The target is bacterial methylmalonyl-CoA epimerase.

Target sequence: MRLHHVGLVVKDVEKVARSLEDFLGLTYISGPTEDPIQRVRAIFLELGWGKGLSLELLEPTSEDSPVVKFQRRGGGIHHLCFEVEDIEGEIERLRERGVQLVKEPVPAVGFGGRRIAFLFPVKGFLVELVEKKAPGR

Starting binder sequence: MDRELLERFLDALRELLGAEIVEENGSYRVRVGDETVTFTPEKMEQVLQRFRENLERTAGYSEAKRRKKLRAFLRVVVNQAEEENQ

This is the structural model for those sequences.
């Protein structure tokens, strides 16, 4: 399991991305991309301090988006995402320890259809898992 | 696959990163310094969409700023491809 990205909820992903590129020297990776399942628009920037670690800037695309309330409260750091070899196995292992699963594994457009899941290992700490590749590939 | 966009991407890799590029069976093997990465046709489609998005996002910048942003983007693309298994 490896840290993949930090999710940051903002009001305007394009404006914030340009500012972070200019102010912090972060490098554009991809986006803006809309994900109709997660109902968010995202831009990814590379964090220049660690290879393979990125910053996901996200905003809701609709009023029913799961991040709307967080955005209205001022946004900010929303979740940590870890890349895993076996997302279903990791979920099972964590559930056996009493970790609350928030969302079953679903494809993510921003990751080429690789599945993601959300859970709370502790109260108030939202964690995302992203599968490295589909099993058997 | 947009062939004009592909050629612009390959030319940018050559010019901005000094890449040496060989096409092999529809894939592209790209060497930058000591790093060698392979872009399969599927991977290349994904990268070309990101490349197009980068060009659009930087269209209003000066030529110098566009070049700087493009070089940084291409370095990210190569680094990510190296970290991904084949």
């Amino acid at each position: 399991m490896r840290l993949h990205h930090v999710g940051l909820v903002v009001k305007d992903v394009e404006k914030v991305a340009r500012s972070l590129e200019d102010f912090l020297g972060l490098t554009y990776i991809s986006g803006p991309t809309e994900d109709p399942i997660q109902r968010v628009r995202a831009i990814f920037l590379e964090l220049g301090w660690g290879k393979g670690l990125s910053l996901e800037l996200l905003e809701p695309t609709s009023e029913d988006s799961p991040v709307v309330k967080f955005q209205r409260r001022g946004g900010g750091i929303h979740h940590l995402c870890f890349e895993v070899e076996d997302i279903e196995g990791e979920i099972e292992r964590l559930r056996e320890r009493g970790v609350q699963l928030v969302k079953e594994p679903v494809p993510a457009v921003g990751f080429g259809g690789r599945r993601i899941a959300f859970l709370f290992p502790v109260k108030g700490f939202l964690v995302e898992l992203v599968e490295k590749k589909a099993p058997g590939r | 696959m947009d062939r004009e966009l592909l050629e612009r991407f390959l030319d940018a890799l050559r010019e901005l990163l000094g890449a040496e590029i060989v096409e092999e069976n529809g894939s592209y093997r790209v060497r930058v310094g000591d790093e060698t990465v392979t872009f399969t046709p599927e991977k290349m489609e994904q990268v070309l969409q990101r490349f197009r998005e980068n060009l659009e996002r930087t269209a209003g910048y000066s030529e110098a700023k566009r070049r700087k942003k493009l070089r940084a983007f291409l370095r990210v693309v190569v680094n990510q491809a190296e970290e991904e298994n084949q």

All structures and binding outcomes here are predicted from models of the target–binder complex, not measured.

## Positions 53 and 72

Q: Binder E53, in helix 2, hydrogen-bonds to target Y28 and the G31 backbone, while A72, in helix 3, packs against target T27. What follows from E to Y at position 53 and A to L at 72?

A: The mutant ranks worse, with no reliable placement on the target. Either larger side chain might crowd the interface. The starting design remains the parent sequence, the best so far.

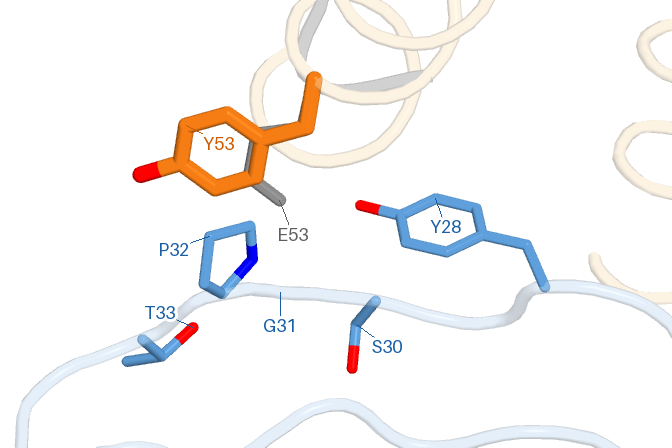
E to Y at 53 on the parent's pose, with the old side chain gray, the new one orange, and target Y28 and G31 blue. Throughout, dashed lines are the polar contacts of just the one model drawn; the text goes by what most predictions agree on, which may be fewer bonds.

## Positions 53 and 76

Q: Binder V76, in helix 3, rests on target T27 and E46. What about V to I at position 76, with E to N at 53?

A: The pair is predicted to be harmless but no improvement, and is not kept. N53 preserves both hydrogen bonds and I76 adds target I29, while binder contacts elsewhere come and go.

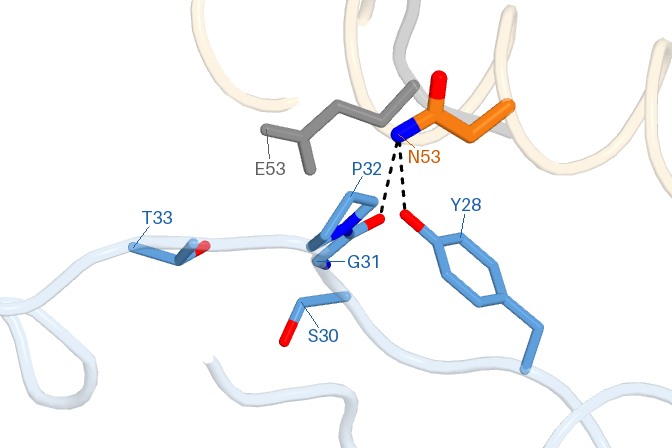
E to N at 53, near target Y28 and G31.

## Positions 65 and 69

Q: Binder K65 and K69, in helix 3, both form salt bridges with target D22. How do K to L at position 65 and K to D at 69 fare?

A: The predicted loss is large, and no dependable pose emerges. Removing two positive charges and adding a negative one probably suits this acidic patch poorly.

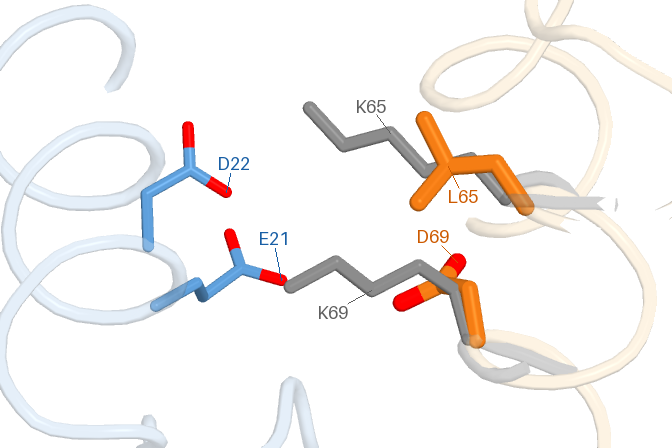
K to L at 65 and K to D at 69, on the parent's pose near target E21 and D22.

## Position 50

Q: Binder R50, in helix 2, lies against target I29 and S30 and hydrogen-bonds to the I29 backbone. Does K substitute for R at position 50?

A: Predicted affinity falls, and the pose becomes uncertain. The charge is unchanged, so this parent may depend on arginine's reach or hydrogen bonding.

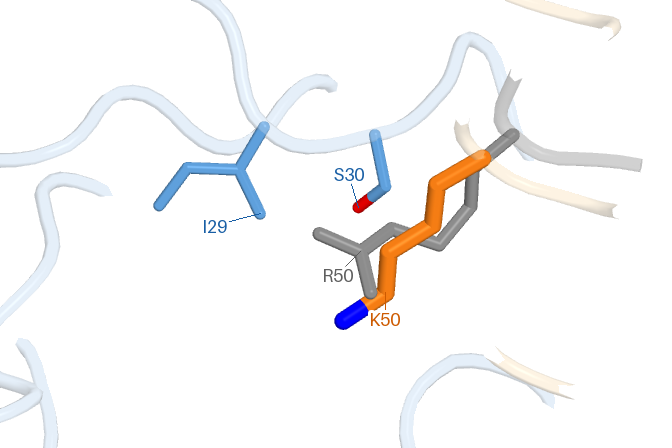
R to K at 50, near target I29 and S30.

## Position 83

Q: Binder E83, in helix 3, only grazes target K51 and G52. What does E to N at position 83 do?

A: The ranking hardly moves, and the parent stays. N83 just brushes target G50, apparently trading one marginal contact for another.

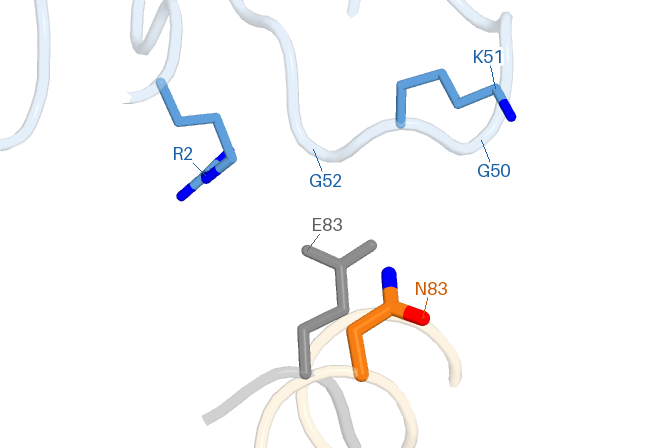
E to N at 83, near target G50, K51 and G52.

## Positions 53 and 69

Q: Binder E53 bonds to target Y28 and G31, and K69 pairs with target D22. What about E to Q at position 53 and K to F at 69?

A: The mutant is expected to be a much weaker binder and has no convincing pose. Phenylalanine cannot form a salt bridge, a plausible cause, though neither substitution is tested alone.

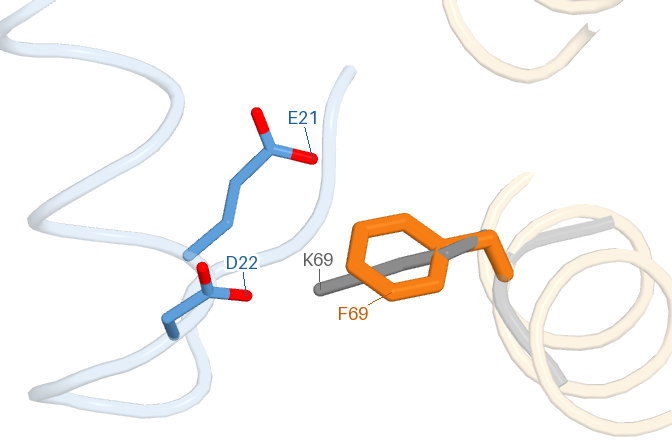
K to F at 69, on the parent's pose near target E21 and D22.

## Positions 73 and 85

Q: Binder F73, in helix 3, packs against target Y28, while N85 has no lasting contact. What comes of F to K at position 73 and N to D at 85?

A: The mutant ranks far worse, its placement unresolved. Losing aromatic packing against Y28 seems the likelier cause.

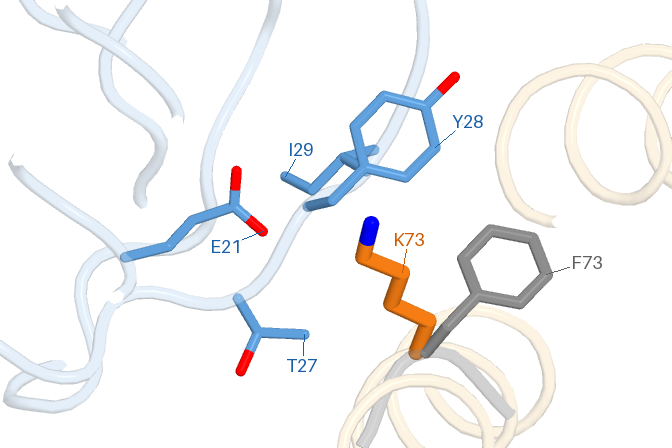
F to K at 73, on the parent's pose near target Y28 and I29.

## Positions 65 and 83

Q: Binder K65 pairs with target D22, and E83 skims target K51 and G52. How about K to M at position 65 and E to L at 83?

A: The pair is predicted to be harmful and yields no trustworthy pose. Uncharged methionine cannot keep the salt bridge, which may account for this.

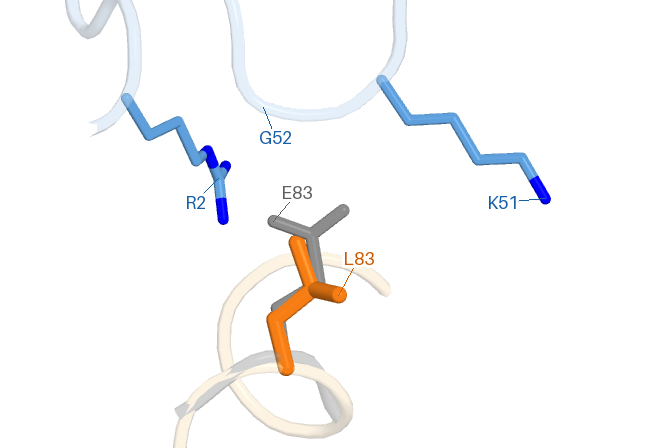
E to L at 83, on the parent's pose near target K51 and G52.

## Positions 57 and 73

Q: Binder R57, in helix 2, pairs with target E21 but sits near the like-charged R18. Both it and F73 touch target Y28. What follows from R to Y at position 57 and F to W at 73?

A: Predicted affinity rises, and this becomes the parent sequence. Y57 packs against target R18, E21 and Y28, hydrogen-bonding to the first two. W73 covers target Y28 and I29 and bonds to the I29 backbone. Binder Y61 and K69 now engage target E21, while R50 loses its contacts. Relieved repulsion and broader aromatic packing may both contribute.

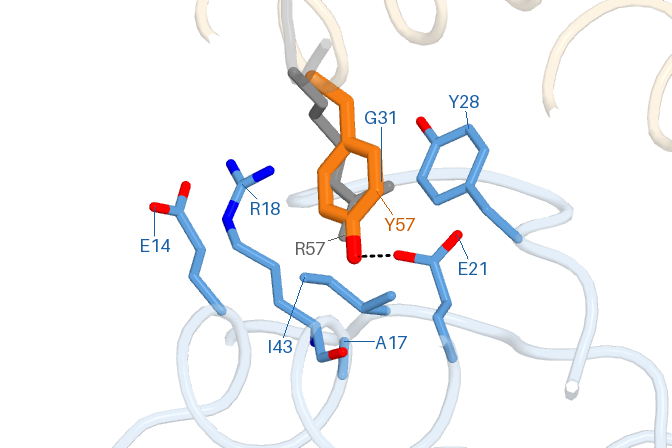
R to Y at 57, near target R18, E21 and Y28.

## Position 80

Q: Binder Q80, in helix 3, scarcely reaches target I29. What does Q to R at position 80 do?

A: It brings a predicted gain and is carried forward. R80 forms a salt bridge with target E46, lies against G52 and hydrogen-bonds to its backbone. Arginine's length and charge probably suit this spot, although only the G52 packing persists in every model of the later parents.

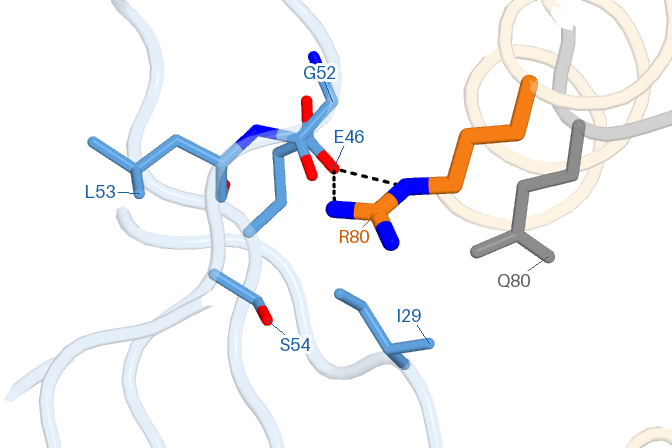
Q to R at 80, near target E46 and G52.

## Positions 53 and 63

Q: Binder E53 now hydrogen-bonds to target T33 and the G31 backbone, while E63, in helix 3, makes no regular contact. What about E to Q at position 53 and E to P at 63?

A: The mutant ranks better and becomes the parent. Q53 keeps both bonds and adds packing against G31, while P63 stays clear of the target. Shedding two negative charges may help against an acidic surface. The result also points to K69's replacement as the trouble in the earlier Q53 mutant.

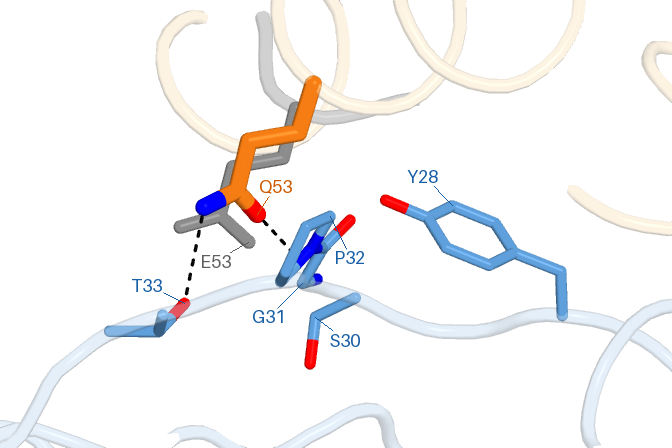
E to Q at 53, near target G31 and T33.

## Positions 57, 73 and 83

Q: Binder Y57 and W73 both pack against target Y28 and make hydrogen bonds nearby, while E83 touches target K51. How do Y to L at position 57, W to M at 73 and E to W at 83 fare?

A: Predicted affinity falls sharply, and no reliable pose remains. Leucine and methionine lack the rings and side-chain hydrogen-bond donors, suggesting that hydrophobicity alone is insufficient, though W83 could also interfere.

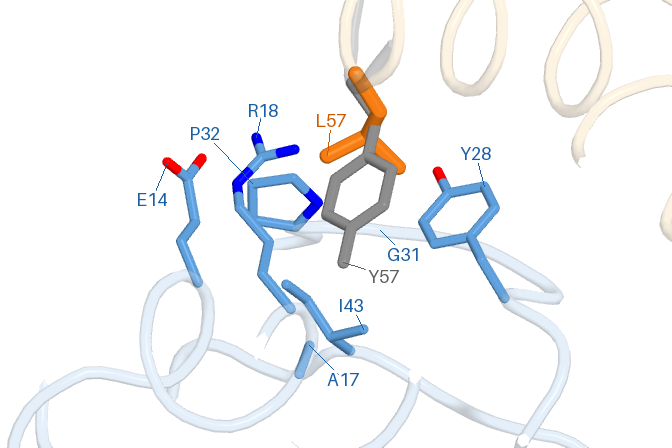
Y to L at 57, on the parent's pose near target R18 and Y28.

## Positions 53 and 83

Q: Binder Q53 bonds to target G31 and T33, and E83 rests on target K51. What if both are shortened, Q to N at position 53 and E to D at 83?

A: The mutant ranks far worse. N53 loses its hydrogen bonds and only skims target Y28 and G31, while D83 gains a salt bridge with K51. Asparagine was tolerated in the starting design, so its shorter reach may matter only in this parent.

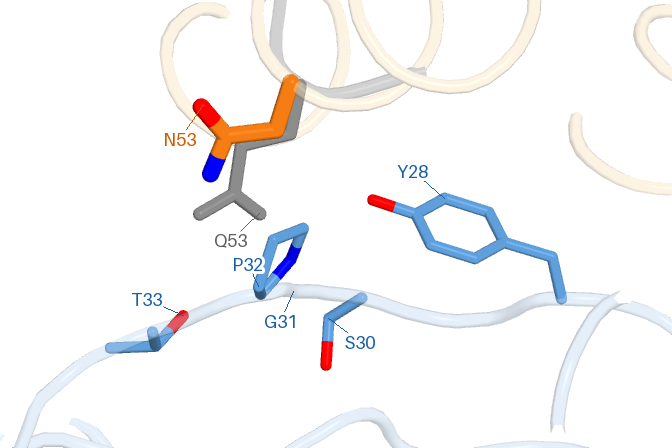
Q to N at 53, near target Y28, G31 and T33.

## Position 80

Q: Binder R80 lies against target G52. What does R to P at position 80 do?

A: A weaker binder is expected. P80 makes no lasting contact and the pose shifts. Proline lacks arginine's reach and may also distort helix 3.

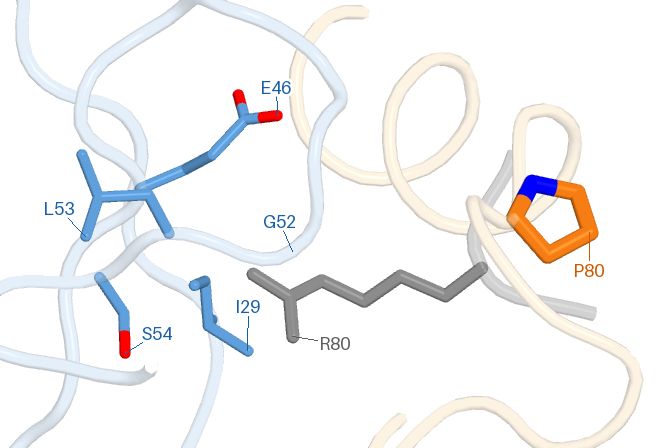
R to P at 80, near target E46 and G52.

## Positions 69 and 80

Q: Binder K69 pairs with target E21, and R80 touches target G52. What comes of K to P at position 69 and R to H at 80?

A: The predicted loss is large, with no settled pose. Proline removes a salt bridge and could kink the helix, while histidine may be too short.

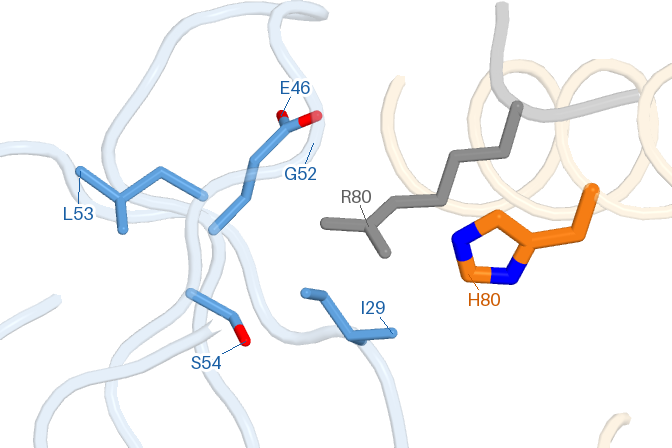
R to H at 80, on the parent's pose near target E46 and G52.

## Positions 80 and 82

Q: Binder R80 meets target G52, while nearby E82 has no regular partner. How about R to D at position 80 and E to A at 82?

A: The mutant ranks worse. Neither new residue holds a contact, and binder V76 loses its packing against target E46. A short, acidic side chain probably fits poorly near that glutamate.

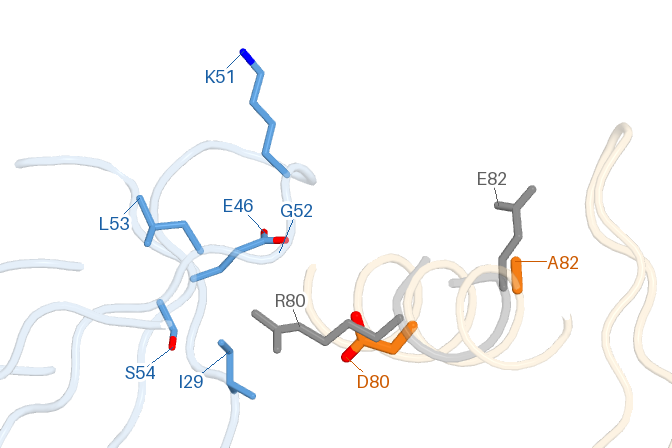
R to D at 80 and E to A at 82, near target E46 and G52.

## Positions 46 and 83

Q: Binder Q46, in helix 2, has no steady partner, and E83 touches target K51. What follows from Q to E at position 46 and E to L at 83?

A: The pair is predicted to be helpful and joins the parent. L83 still packs against K51, binder E46 finds no partner, and R80 gains a hydrogen bond to the target L53 backbone. Leucine may suit lysine's hydrocarbon stem, but the contacts do not clearly explain the gain.

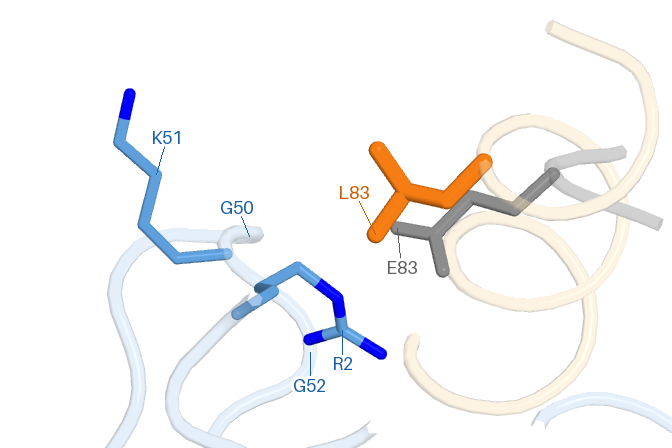
E to L at 83, near target K51 and G52.

## Positions 43, 50 and 54

Q: In binder helix 2, K43 has no lasting contact, R50 touches target S30 and N54 touches target Y28. What about K to D at position 43, R to K at 50 and N to F at 54?

A: A stronger binder is expected, and all three substitutions are kept. D43 forms a salt bridge with target K133, while K50 and F54 retain their predecessors' contacts. The new charge pair and a ring against Y28 may both help. Lysine is perhaps tolerated at 50 now because arginine had already lost its bond to target I29.

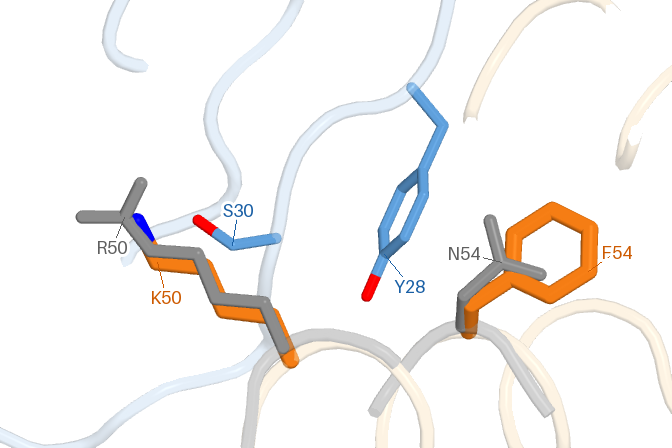
R to K at 50 and N to F at 54, near target Y28 and S30.

## What the predictions favor

That mutant is the overall best, ranking far above the start with a confidently modeled interface.

Final binder sequence: MDRELLERFLDALRELLGAEIVEENGSYRVRVGDETVTFTPEDMEEVLQKFRQFLEYTAGYSPAKRRKKLRAWLRVVVNRAELENQ

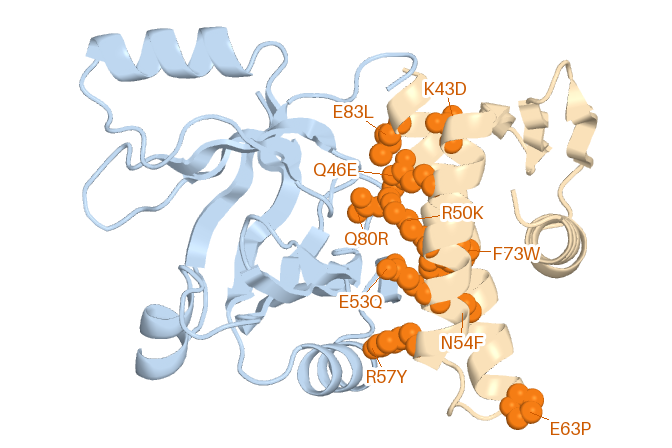
The final complex, with the target pale blue, the binder pale orange and side chains that differ from the start as orange spheres.

The predictions favor aromatic residues around target Y28: binder F54, Y57 and W73, the last two also making hydrogen bonds. Binder Q53 bonds to target G31 and T33, and Y61 to target R18 and E21, while V76 and L83 supply packing against target T27 and K51.

They also favor complementary charges: binder K65 and K69 facing target D22 and E21, R80 reaching target E46, and binder D43 and E46 both pairing with target K133 in the final model.

The models argue against removing the lysines at 65 and 69, giving up the rings at 57 and 73, shortening 53 in the improved design, or placing proline or aspartate at 80. Most of these lessons come from combined substitutions, so each position's share remains an inference.